# Mutating an antibody Fv against an Hpt domain-containing protein

The target is a bacterial Hpt domain-containing protein: MQLPDDPVLRELLPEFLQTWQHDAVRILEAAQSHNEAELYRLGHTLKGTCLQFGLTELAELGIQLMECARTRAWDEVASLYEQILSGFRAVEQLLRNSAEKH

The starting Fv, with heavy (HC) and light (LC) chains each numbered sequentially: VH: QVQLVQSGAEVKKPGASVKVSCKASGYTFTRYAMHWVRQAPGQGLEWMGTIYPFSGIANYAQKFQGRVSMTRDTSTSTVYMELSSLRYEDTAVYYCARGPYELTLSPRPIEPDERSYWGQGTLVTVSS VL: QSVLTQPASVSGSPGQSITISCTGTSSDVKLYGDVSWYQQHPGKAPKLMIYEVSKRASGVSSRFSGSKSGNTASLTISGLQAEDEADYYCFSELNATAYVFGGGTKLTVL

All structures and outcomes here are computed predictions rather than measurements.

1. Do HC P107V, LC G33K and LC N95D strengthen binding to the target? No, predicted binding gets far weaker, and the starting design remains the template. HC P107 originally rests against target T19, W20 and D23, with a backbone hydrogen bond to R41, while both LC residues only graze the target. The variant cannot be placed reliably, so its contacts offer no explanation.

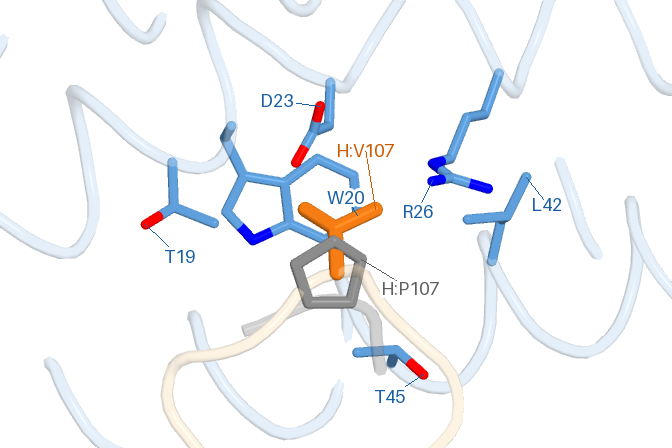
HC P107V is shown with the old side chain in gray, the new one in orange, and target residues including T19, W20 and D23 in blue. Dashes in these pictures mark polar contacts in a single prediction; the description keeps to bonds found in a majority of the models.

2. Should the variant with HC Y52V and P107H bind worse than the template? No, it is expected to bind about the same, and the template stays. HC residue 52 trades target L51 for Q52. HC H107 keeps proline's packing and adds a hydrogen bond to target D23. Elsewhere, hydrogen bonds both form and break, perhaps balancing out.

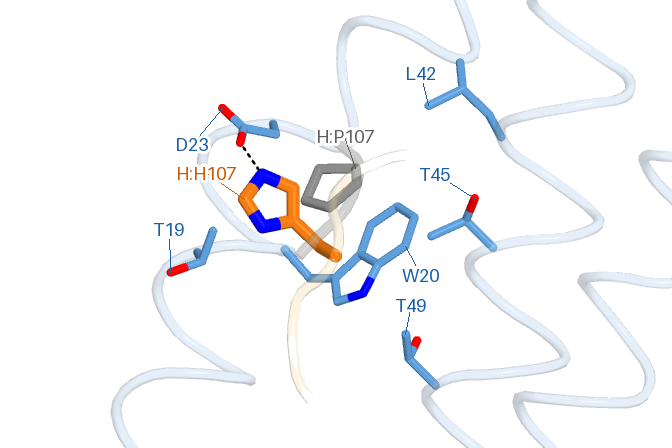
HC P107H is shown with target T19, W20 and D23.

3. Could HC L105F and LC A96D weaken the interaction? Yes, they are predicted to weaken it, and neither is kept. The larger HC F105 retains target F53 and reaches L12, E15 and F16, but loses a backbone hydrogen bond to W20. LC D96 gives up alanine's hold on target A59 and E60, possibly because E60 repels the new acid. The binder shifts, and LC Y32 and E52 lose packing too.

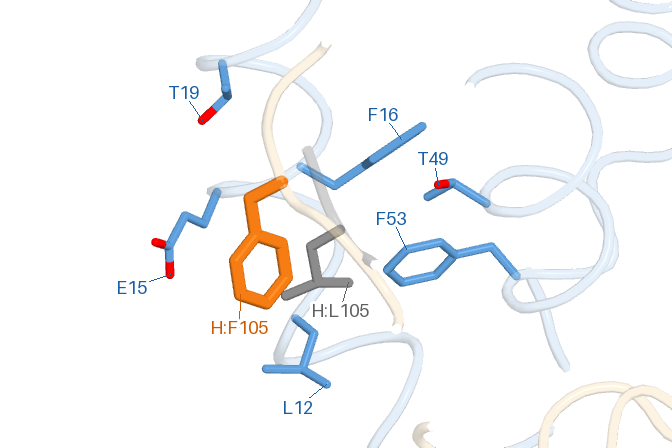
HC L105F is shown with target L12, E15, F16 and F53.

4. If HC R108Y and LC G33D were the only differences from the template, would binding remain the same? No, modelled binding increases, and both mutations enter the template. Where glycine only skimmed the surface, LC D33 lies against target Y40 and R70 and hydrogen-bonds to Y40 through its backbone. HC residue 108 makes little contact before or after, while LC E52 gains a salt bridge to target R41. Adding an acid and removing an arginine may suit these positively charged target residues.

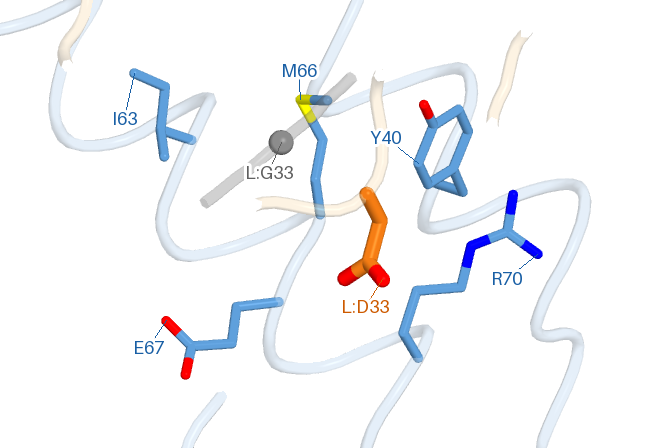
LC G33D is shown with target Y40, E67 and R70.

5. Would the variant with HC L103I and E111D be a stronger or a weaker candidate? Far weaker, the prediction suggests, so it is dropped. HC I103 keeps target G48 and Q52 and adds T49, but HC D111 loses glutamate's salt bridge to target R41. Aspartate may be too short to reach, although isoleucine's different branching could also matter.

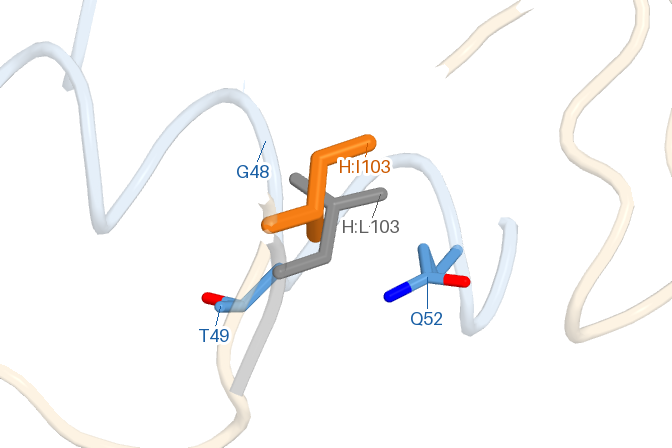
HC L103I is shown with target G48, T49 and Q52.

6. Do HC Y101A and P109G strengthen binding? No, computed binding gets weaker, and the template stands. HC Y101 lies against target H44, and HC P109 against target R41 and L42, but neither smaller replacement holds a lasting contact. The binder shifts, plausibly because its CDR-H3 loop loses both packing and stiffness.

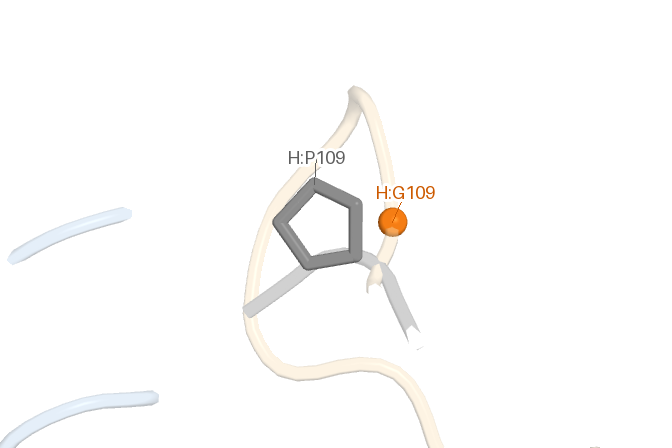
HC P109G is shown with the old binder overlaid on the new pose and no target residue close enough to draw.

7. Should the variant with HC I57R, HC Y101D and LC E52Q bind worse than the template? Yes, it is predicted to bind worse and is set aside. HC residue 57 moves from target F53 to G54, and HC D101 loses tyrosine's contact with target H44. Neutral LC Q52 gives up both the packing against target Y40 and the salt bridge to R41. Any of these losses could contribute.

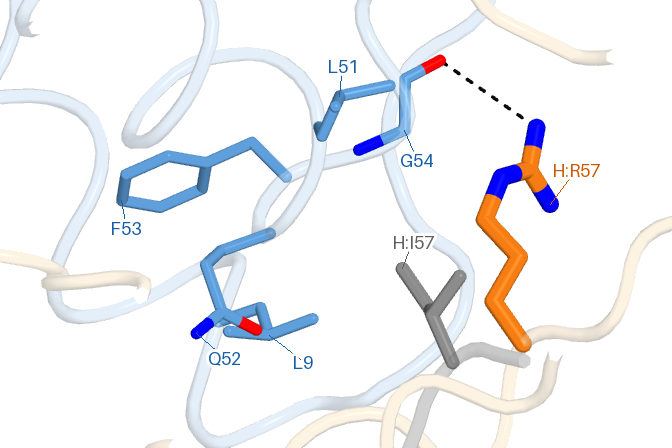
HC I57R is shown with target L9, F53 and G54.

8. Could HC P107Y, HC P109Y and LC K30H weaken the interaction? Yes, the modelled interaction weakens, leaving the template unchanged. HC residue 107 leaves target T19, W20 and D23, while HC residue 109 moves from target R41 and L42 to T19 and D23. LC H30 loses lysine's salt bridge to target E67. The binder shifts, perhaps because two bulky rings rearrange the loop.

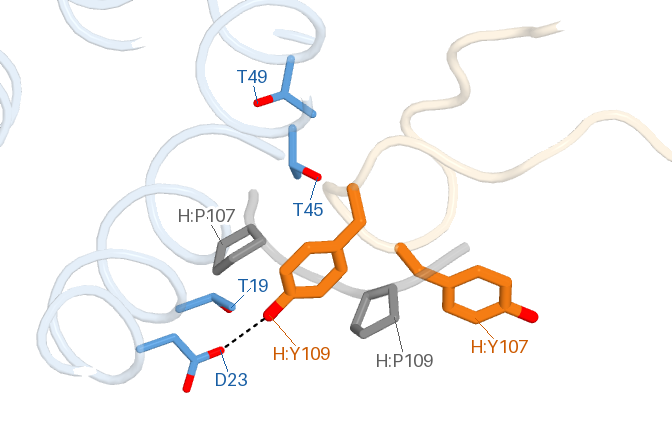
HC P107Y and P109Y are shown with target T19, D23, T45 and T49, with the old binder overlaid on the new pose.

9. If HC S55I and E111Q were the only differences from the template, would binding remain the same? No, it is expected to fall sharply, and both are discarded. HC S55 touches target L9 and hydrogen-bonds to the Q52 backbone, whereas isoleucine, bulkier and lacking a hydroxyl, does neither. Target R41 also loses its salt bridges to HC residue 111 and LC E52. Crowding and lost charge pairing are both plausible causes.

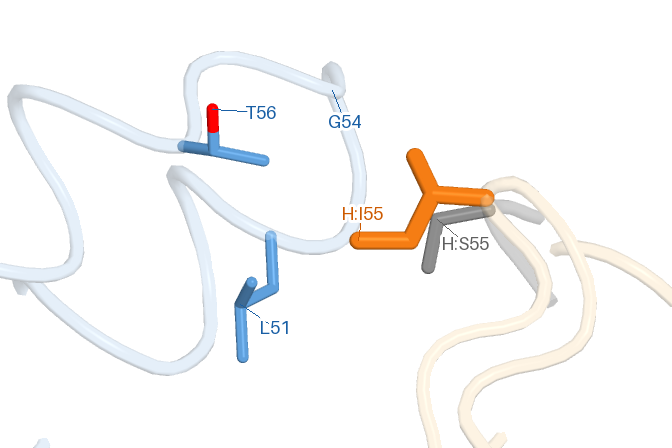
HC S55I is shown with target L51, G54 and T56, with the old binder overlaid on the new pose.

10. Would the variant with HC R31S and R115S be a stronger or a weaker candidate? Stronger, according to the prediction, and it becomes the template. Neither position holds a lasting contact with the target before or after, so contacts do not explain the gain. Reduced positive charge or altered loop behavior might be involved.

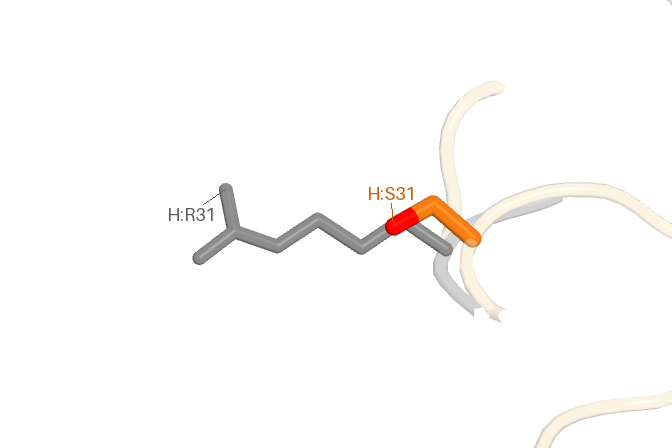
HC R31S is shown with no target residue close enough to draw.

11. Do HC N59T, L105V and P109I strengthen binding? No, predicted binding gets weaker, and none is kept. HC residue 59 only brushes target L51 either way. The shorter HC V105 leaves target F53 for E15 and F16, and HC I109 loses proline's contacts with target R41 and L42. As the binder shifts, HC I57 also leaves target F53, so lost hydrophobic packing may be part of the cost.

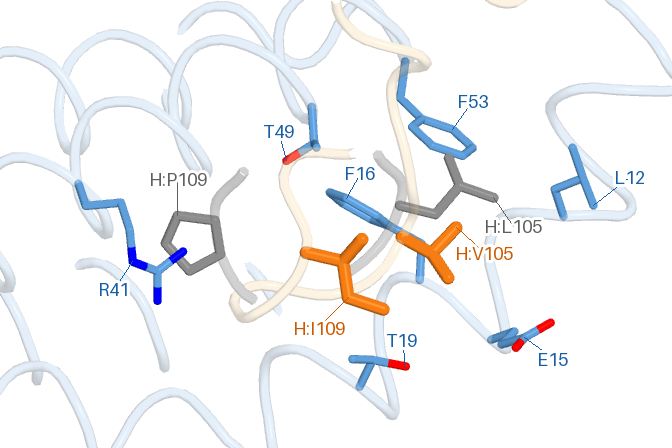
HC L105V and P109I are shown with target E15, F16, R41 and F53.

12. Should the variant with HC S55G, P107K and P112T bind worse than the template? No, it is expected to bind better, and all three mutations carry forward. Each mutated position actually loses contact. HC G55 gives up the hydrogen bond to target Q52, HC K107 leaves target T19, W20, D23 and R26, and HC T112 loses a faint touch on target R41. The benefit may lie with other residues: HC F54 gains target V8, HC I57 gains target G54, and HC R72 forms a salt bridge with target D6.

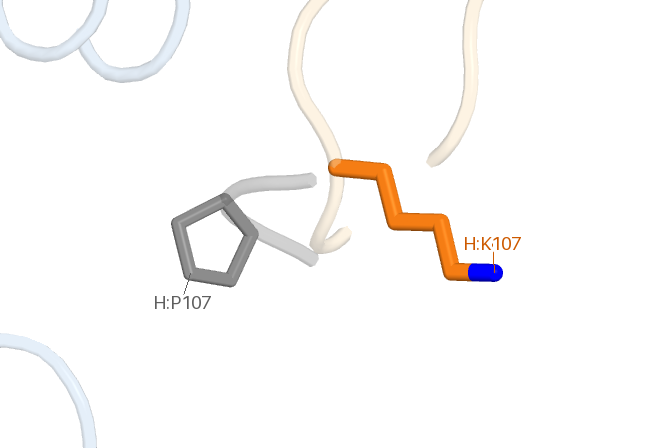
HC P107K is shown with the old binder overlaid on the new pose and no target residue close enough to draw.

13. Could HC S106L and LC T97L weaken the interaction? Yes, the computed interaction is weaker, so the template stays. HC L106 reaches target F16, where serine only grazed T45 and T49, and LC residue 97 rests against target T56 either way. These contacts do not account for the decline.

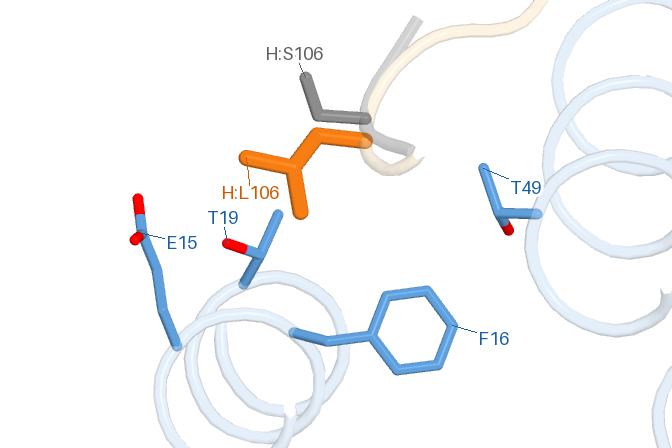
HC S106L is shown with target E15, F16, T19 and T49.

14. If HC F54L and I57Y were the only differences from the template, would binding remain the same? No, it is predicted to decrease, and neither is adopted. HC L54 keeps target L9 and adds Q52, but loses V8 and L12. HC Y57 keeps target G54 and adds T56, but loses L9 and F53. Both exchange hydrophobic partners for polar ones, which probably leaves this nonpolar patch less well covered.

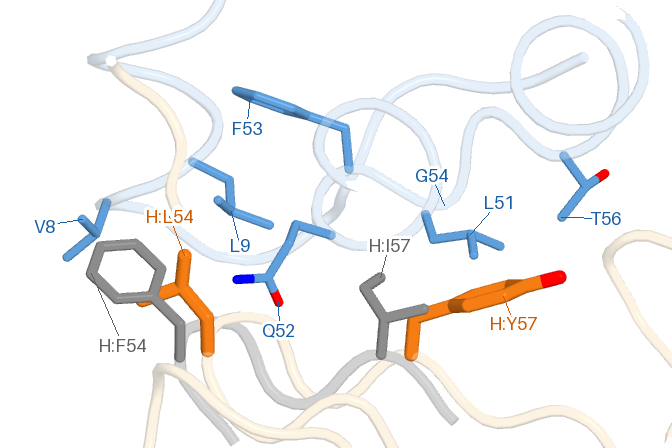
HC F54L and I57Y are shown with target V8, L9, Q52, F53, G54 and T56.

15. Would the variant with HC G55Y and K107V be a stronger or a weaker candidate? Far weaker, as modelled, and it is dropped. HC Y55 meets target G54, where glycine lay near D6 and L9. HC V107 replaces lysine's faint contacts with packing against target W20 and D23 and a backbone hydrogen bond to R41. However, the binder adopts a different pose, possibly because the previous one has no room for tyrosine.

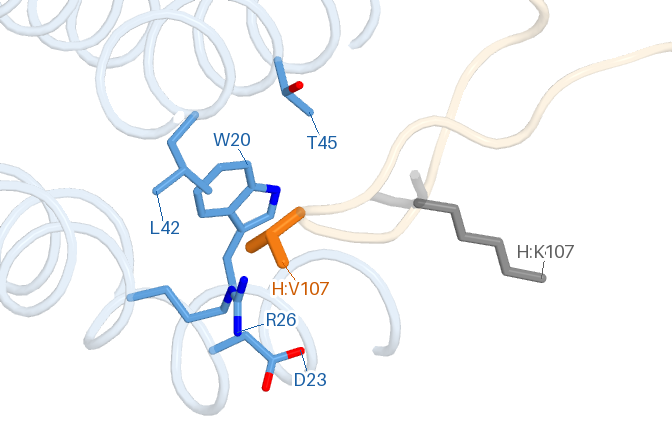
HC K107V is shown with target W20, D23 and R26, with the old binder overlaid on the new pose.

The best design comes from round 12 and is predicted, with a confidently modelled interface, to bind far better than the start. It carries HC R31S, S55G, P107K, R108Y, P112T and R115S, plus LC G33D.

Its sequence: VH: QVQLVQSGAEVKKPGASVKVSCKASGYTFTSYAMHWVRQAPGQGLEWMGTIYPFGGIANYAQKFQGRVSMTRDTSTSTVYMELSSLRYEDTAVYYCARGPYELTLSKYPIETDESSYWGQGTLVTVSS VL: QSVLTQPASVSGSPGQSITISCTGTSSDVKLYDDVSWYQQHPGKAPKLMIYEVSKRASGVSSRFSGSKSGNTASLTISGLQAEDEADYYCFSELNATAYVFGGGTKLTVL

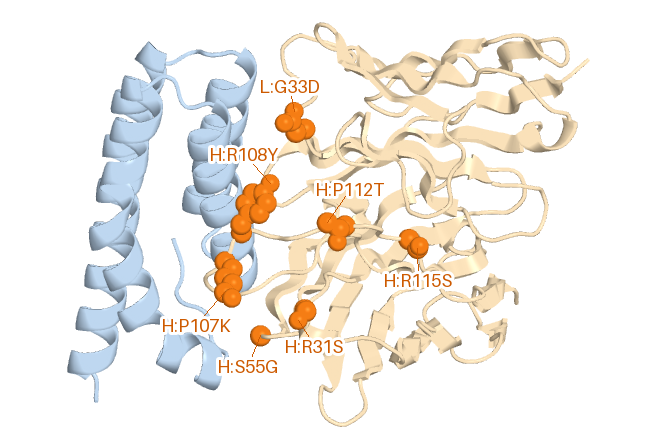
The final complex is shown with the target in pale blue, the binder in pale orange, and side chains that differ from the start as orange spheres.

What does this target want from a binder? Every round changes several residues, so preferences at single positions are inferences. The predictions favor hydrophobic side chains at HC F54, I57 and L105, which together cover target V8, L9, L12 and F53. They also favor rings around target H44, supplied by HC Y101, Y108 and P109, while HC L103 and the T104 backbone hold target Q52.

Elsewhere, the predictions favor complementary charges. LC K30 pairs with target E67, LC D33 with target R70, LC D34 and E93 with target K47, and HC R72 with target D6. LC D33 and E52 hydrogen-bond to target Y40, and the small, neutral LC A96 fits beside target E60. Away from direct contact, serines at HC 31 and 115 together fare better than arginines.

The predictions disfavor variants with bulk at HC 55, an acid at LC 96, leucines at both HC 106 and LC 97, or the tested replacements of HC F54, I57, Y101, L105 and P109. Both rounds that alter HC E111 fare far worse, so glutamate is the safer choice there, although its salt bridge is not among the final contacts. Added packing at one residue is a poor guide to predicted binding when it comes with the loss of established contacts elsewhere.